Mutational analysis of a minibinder against a bacterial ABM domain-containing protein

The target is a bacterial ABM domain-containing protein.

Target sequence: MLGAVAELTVKEGSQAEFEKVALELEAAVNANEDGVLFYKLFKVKDATNKYIFMEQYKDAAAVEAHRGFEHFKRLGRAMGPFLDGAPVVTRMDKVS

Starting binder sequence: SEIKFVLKGGSLESYFLDQADKYIKRQGIKSPKERRKIRKKLKKLGEKNDRLAERVYKKYGSYESEPSVKILQGEVYEDLFLALS

This is the structural model for those sequences.
């Protein structure tokens, strides 16, 4: 079982536009990707423009499939204009 | 804004390699083969974005105009999101 957190910094004033696209991605992943066990967008407390996707996958095949889905590519591209920094991603294994 | 600074001081290839190296360090990746794979992927994306930057400069005469910044930032962060996520 694999985990990831993706921290996204968003342009000031673009929060609503970013959230619309990111929540559409969240919905598409949860509806269409059987290998995804958890996929949710969080807004960082005490920050105006930082978000984290918290993610959990069955295995490495599920992670690879996630990257290949058309909804991921389309909605990931749609996010680009609203970002104000490189995404910070940490990948992890479940301990047990 | 960040992209303007990057273009003044270097190339998008270097910027993407820096992002690869930050990820490698954050993950504690030790395998030379794994590190080469990640750097090669990000290097190619950086080279692609350097070519885009050249086209943008030819079209608008500047990296710093509003259309230039909008195009370059959008493409750079899109590529980084898709590559790292």
């Amino acid at each position: 079982m694999l985990g990831a957190v993706a921290e996204l910094t968003v342009k000031e004033g673009s929060q609503a536009e970013f959230e619309k696209v990111a929540l559409e991605l969240e919905a598409a992943v949860n509806a269409n990707e059987d290998g995804v066990l958890f996929y949710k967008l969080f807004k960082v407390k005490d920050a105006t423009n930082k978000y984290i996707f918290m993610e959990q996958y069955k295995d490495a095949a599920a992670v690879e499939a996630h990257r290949g889905f058309e909804h991921f590519k389309r909605l990931g591209r749609a996010m680009g204009p609203f970002l104000d920094g490189a995404p910070v991603v940490t990948r992890m294994d479940k301990v047990s | 804004s960040e992209i303007k600074f990057v273009l003044k001081g270097g190339s998008l290839e270097s910027y993407f390699l820096d992002q690869a190296d930050k990820y490698i360090k954050r993950q504690g990746i030790k395998s030379p083969k794994e590190r080469r794979k990640i750097r090669k992927k990000l290097k190619k994306l950086g080279e692609k974005n350097d070519r885009l930057a050249e086209r943008v400069y030819k079209k608008y005469g500047s990296y710093e105009s509003e259309p230039s910044v909008k195009i370059l930032q959008g493409e750079v962060y899109e590529d980084l999101f898709l590559a790292l996520s």

All structures and binding outcomes described here are computational predictions, not measurements.

1. The starting binder is the first reference. Q27Y replaces a helix 2 glutamine that rests against target T90 and R91 and hydrogen-bonds to the R91 backbone. With this mutation, predicted binding gets far worse. Tyrosine still touches R91 but loses T90 and the hydrogen bond, probably because its bulky ring cannot place a polar group against the target strand.

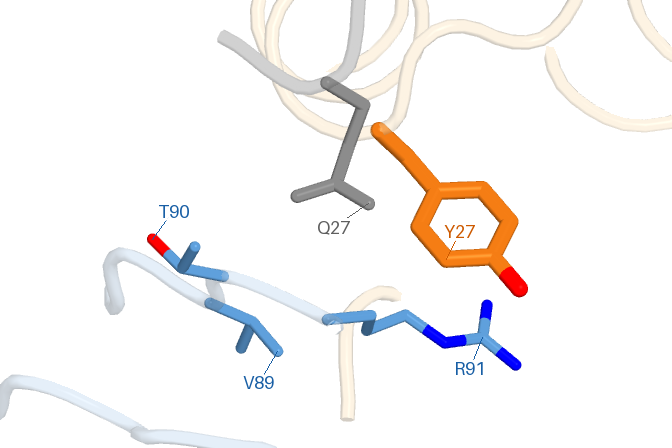
Q27Y beside target V89, T90 and R91, with the old side chain gray, the new one orange and target residues blue. These views use one predicted model apiece and draw its polar contacts as dashes; the description keeps to bonds found in a majority of the models.

2. Y77F+L84F alters helix 4, where binder Y77 lies along target loop residues L83 to A86 and binder L84 touches target V89. In the modelled complex, this mutant is roughly affinity-neutral. F77 trades target D84 for G80, and F84 keeps the V89 contact, suggesting that the tyrosine hydroxyl is dispensable. The reference is unchanged.

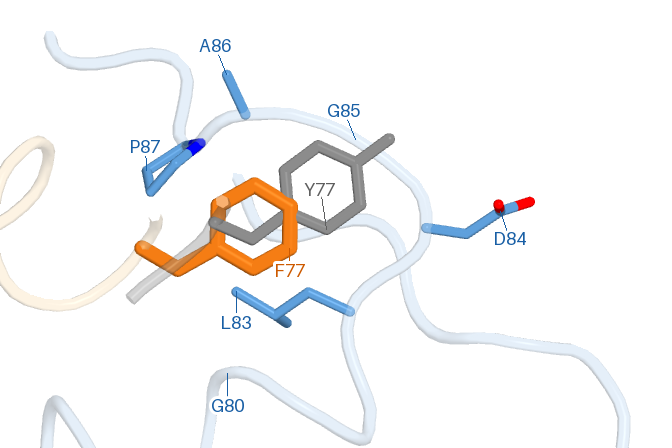
Y77F with target G80 and L83 to P87.

3. R26L removes a helix 2 arginine that leans on target V88 and hydrogen-bonds to the V89 backbone. When introduced into this binder, it impairs predicted binding and is dropped. Leucine only grazes target V88 to T90, so it is probably too short to lie along this strand.

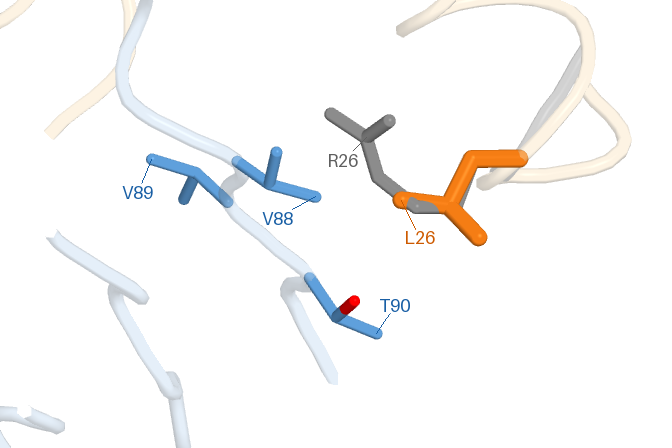
R26L with target V88, V89 and T90.

4. Y23F+Q27H changes two helix 2 residues that hydrogen-bond to target R91, with Q27 also touching target T90. The predicted consequence is preserved binding, and the reference stands. F23 now rests against R91, while H27 reproduces the glutamine contacts, backbone bond included. Histidine apparently offers a polar group where tyrosine at 27 cannot.

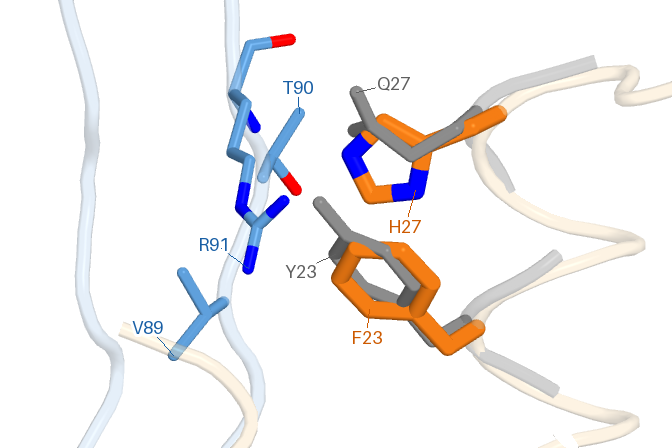
Y23F+Q27H with target V89, T90 and R91.

5. Q27N shortens the glutamine that meets target T90 and R91 by one carbon. If we introduce it, we see tighter predicted binding. Asparagine hydrogen-bonds to the backbones of both target V89 and R91, so the shorter amide seems to match the strand better. This comes despite binder R26 losing its bond to V89 and binder E78 its salt bridge to target R77. The mutant becomes the reference.

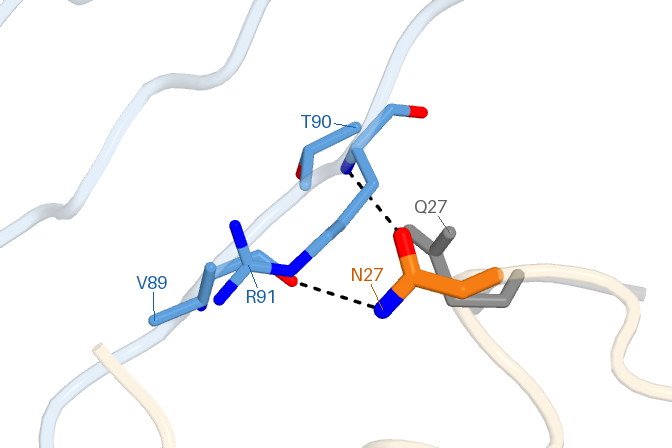
Q27N with target V89, T90 and R91.

6. Q73E+E78A modifies helix 4, where Q73 only brushes target K11, G80 and D84, and E78 lies against target R77. When it comes to this pair, predicted binding gets better. E73 forms a salt bridge with K11, A78 still touches R77, and binder E75 and D79 gain salt bridges to that arginine. The small alanine may let R77 reach these acids, although neither mutation is tested alone. Both are carried forward.

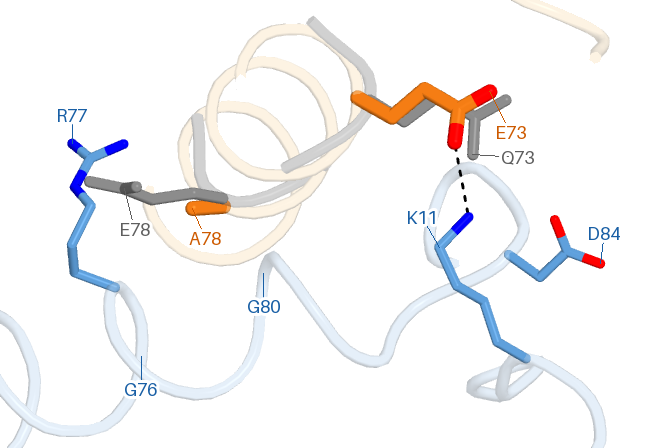
Q73E+E78A with target K11, G76, R77, G80 and D84.

7. E73H removes the glutamate paired with target K11. For the binder in complex with the target, the change is computed to be about affinity-neutral. Histidine loses the salt bridge and scarcely reaches target G80. That bridge therefore seems to contribute little, which indirectly points to E78A in the previous mutant. The reference keeps E73.

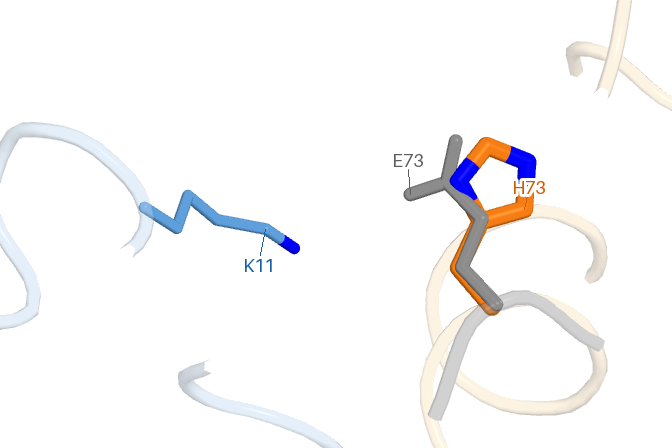
E73H with target K11.

8. Y77N replaces the ring covering target L83 to A86 with a small amide. In this binder, it has little effect on predicted binding and is not kept. Asparagine still touches target L83 and G85 and hydrogen-bonds to the L83 backbone, which may compensate for the smaller contact surface.

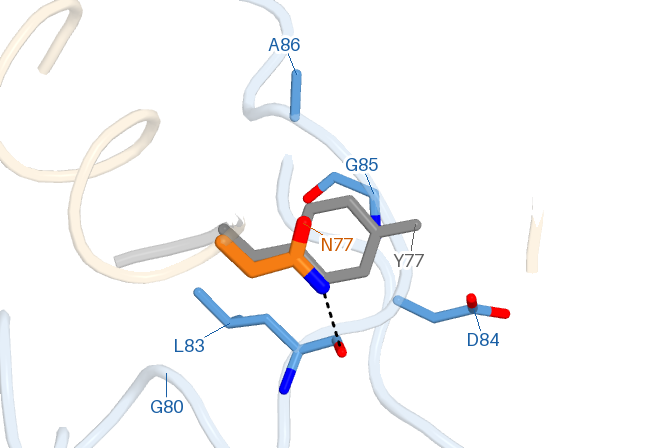
Y77N with target G80 and L83 to A86.

9. K4A+G74A changes a helix 1 lysine with no lasting target contact and a helix 4 glycine that hardly meets target G80 and P81. The predicted consequence is strengthened binding. The A74 methyl group settles against P81, and alanine also favors a helix more than glycine does. G74A is thus the likelier contributor, though K4A cannot be excluded. Both enter the reference.

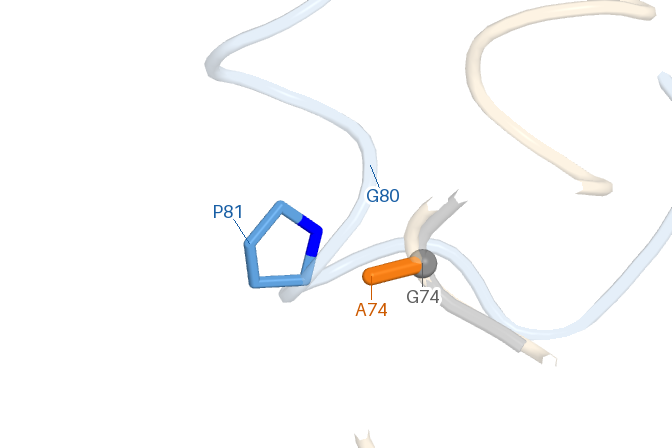
G74A with target G80 and P81.

10. Y23W+Y77K replaces two tyrosines: Y23 touches target V89 and hydrogen-bonds to R91, while Y77 covers target L83 to G85. With both introduced, we see looser predicted binding. W23 merely rests on R91, K77 touches target G80, L83 and G85, and binder L84 loses its backbone bond to R91. Either the bulk of tryptophan or the charge of lysine could be responsible, and neither is retained.

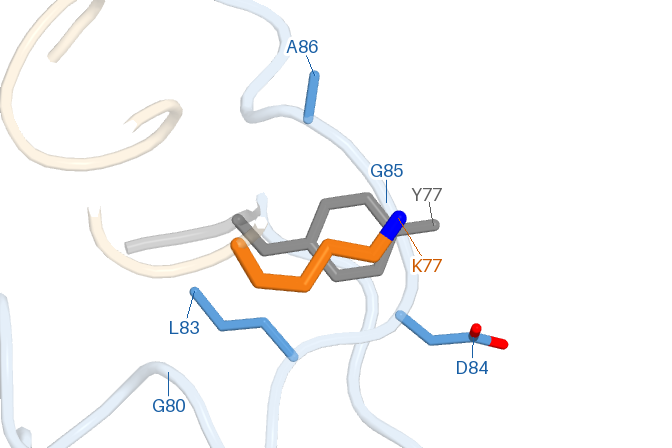
Y77K with target G80 and L83 to A86.

11. L52K+A74K places lysines at a helix 3 site without persistent target contact and at the alanine touching target P81. Here predicted binding stays about where it was, as does the reference. K52 remains out of contact, while K74 touches target G80 and P81, its hydrocarbon stem probably standing in for the methyl group.

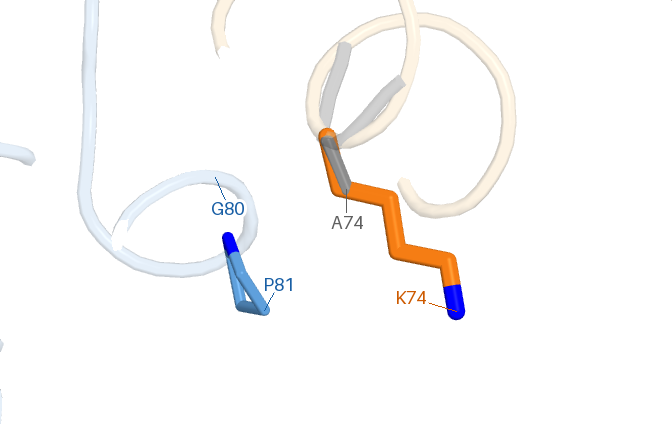
A74K with target G80 and P81.

12. S85D changes the terminal serine, which makes backbone hydrogen bonds with target R67 and R91. In the modelled complex, the mutant is essentially affinity-neutral. Aspartate keeps the R91 bond, hydrogen-bonds to target Y39 and H66 and touches F72, but also approaches target E55. Repulsion between these acids may cancel the gains. Serine stays.

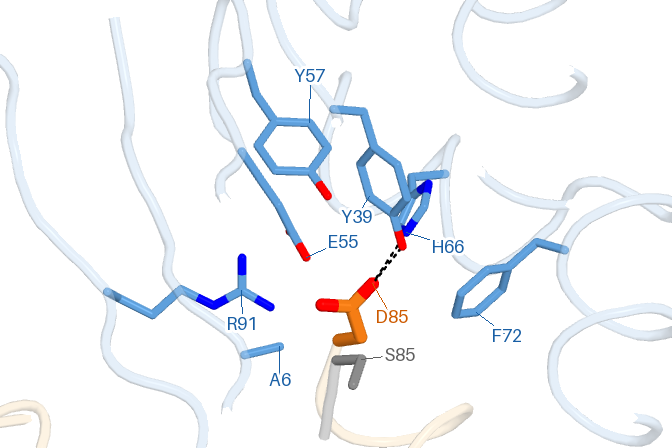
S85D with target residues including Y39, E55, H66, F72 and R91.

13. A74G+A78E returns the alanines touching target P81 and R77 to their starting identities. When introduced together, these mutations impair predicted binding. G74 makes only faint contact with P81, and although E78 touches R77, binder E75 and D79 lose their salt bridges to it. Either loss could explain the result, and the reference keeps both alanines.

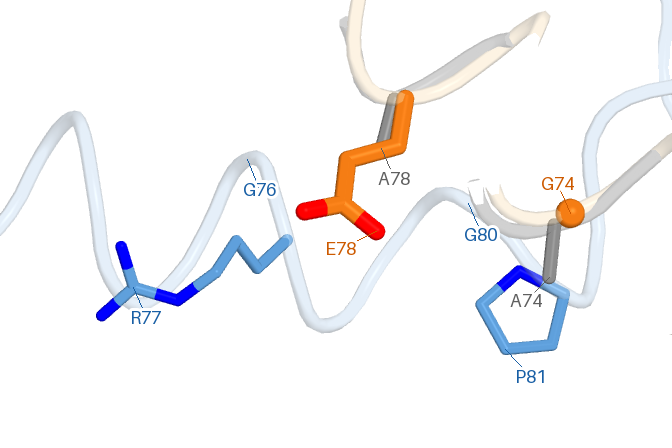
A74G+A78E with target G76, R77, G80 and P81.

14. Y23F removes the hydroxyl from the tyrosine that touches target V89 and hydrogen-bonds to R91. The computed consequence is preserved binding. Phenylalanine lies against both residues, and binder E34 gains a salt bridge to R91 as binder L84 and S85 lose their backbone bonds to it. The ring seems to matter more than the hydroxyl. The reference retains Y23.

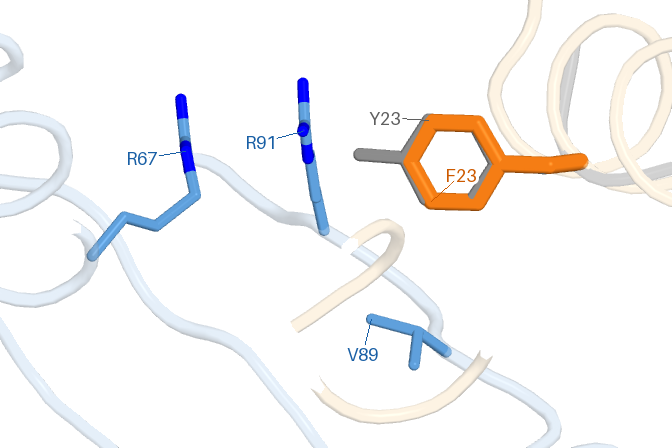
Y23F with target R67, V89 and R91.

15. G9N+Y63W alters helix 1 and a binder loop, at sites with no stable target contact. If we introduce the pair, we see steady predicted binding. Neither new residue engages the target, which probably explains the indifference, and neither is adopted.

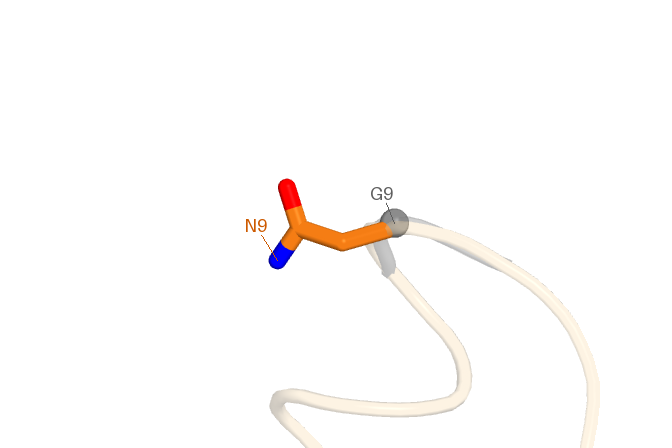
G9N, with no target residue near enough to draw.

16. K48R+D79S changes a helix 3 lysine close to the like-charged target R77 and a helix 4 aspartate salt-bridged to it. With this pair, predicted binding remains about level. R48 has no lasting target contact, and S79 only skims R77. Relief of repulsion may offset the lost bridge, or binder E75 may suffice as a partner. The reference stands.

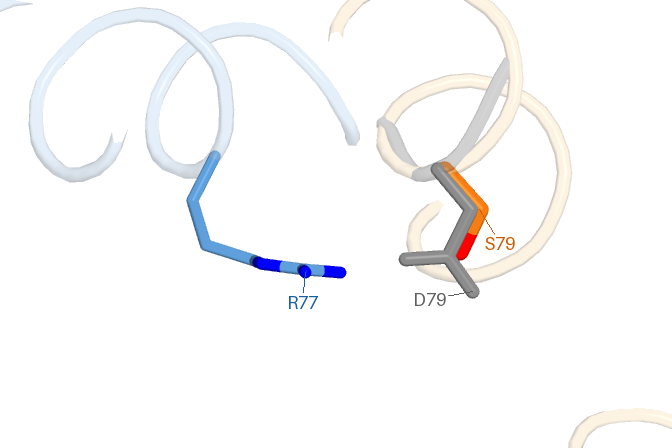
D79S with target R77.

17. A74K, now alone, replaces the alanine against target P81. In the complex, it is predicted to be close to affinity-neutral and is not kept. As in mutant 11, lysine touches target G80 and P81 while binder L80 loses contact with target P87. Length beyond a methyl group appears to add little.

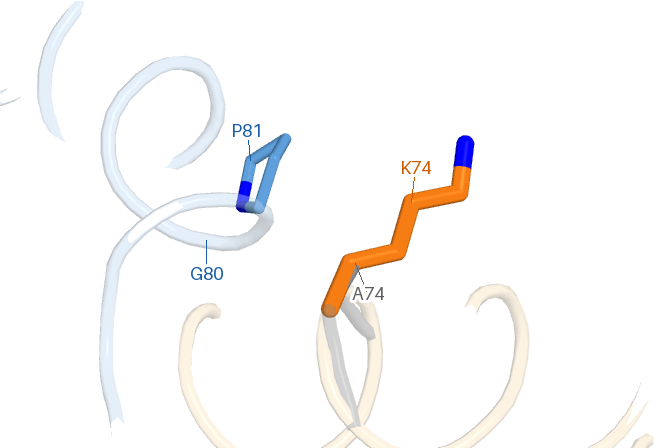
A74K with target G80 and P81.

The best design is mutant 9, which carries K4A+Q27N+Q73E+G74A+E78A. It is predicted to bind far better than the starting binder, and its interface is modelled with confidence.

Final binder sequence: SEIAFVLKGGSLESYFLDQADKYIKRNGIKSPKERRKIRKKLKKLGEKNDRLAERVYKKYGSYESEPSVKILEAEVYADLFLALS

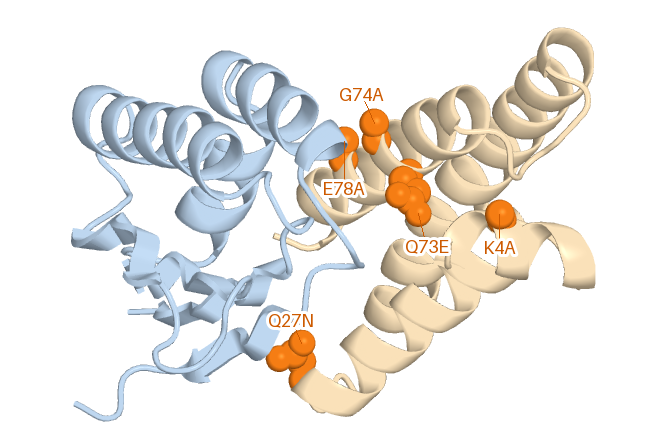
The final complex, with the target pale blue, the binder pale orange and side chains that differ from the start as orange spheres.

The predictions favor a binder that engages two surfaces of this target. Along the target strand from V88 to R91, they favor a short hydrogen-bonding amide at binder position 27, a long side chain such as arginine at 26, and tyrosine or phenylalanine at 23.

On the neighboring target helix and loop, they favor alanines at binder positions 74 and 78, facing target P81 and R77, with an acid nearby to pair with R77. The support for both alanines comes from paired mutations, and 74 also accepts lysine. Binder L80, F81 and L82 supply hydrophobic contacts, with F81 reaching target L8, L25, F72 and M79, although no mutant tests these positions. Binder positions 73, 77 and 85 allow some variation, and extra polar contacts there need not improve predicted affinity.

The changes to avoid, according to the predictions, are tyrosine at 27, leucine at 26, tryptophan at 23 combined with lysine at 77, and glycine at 74 combined with glutamate at 78.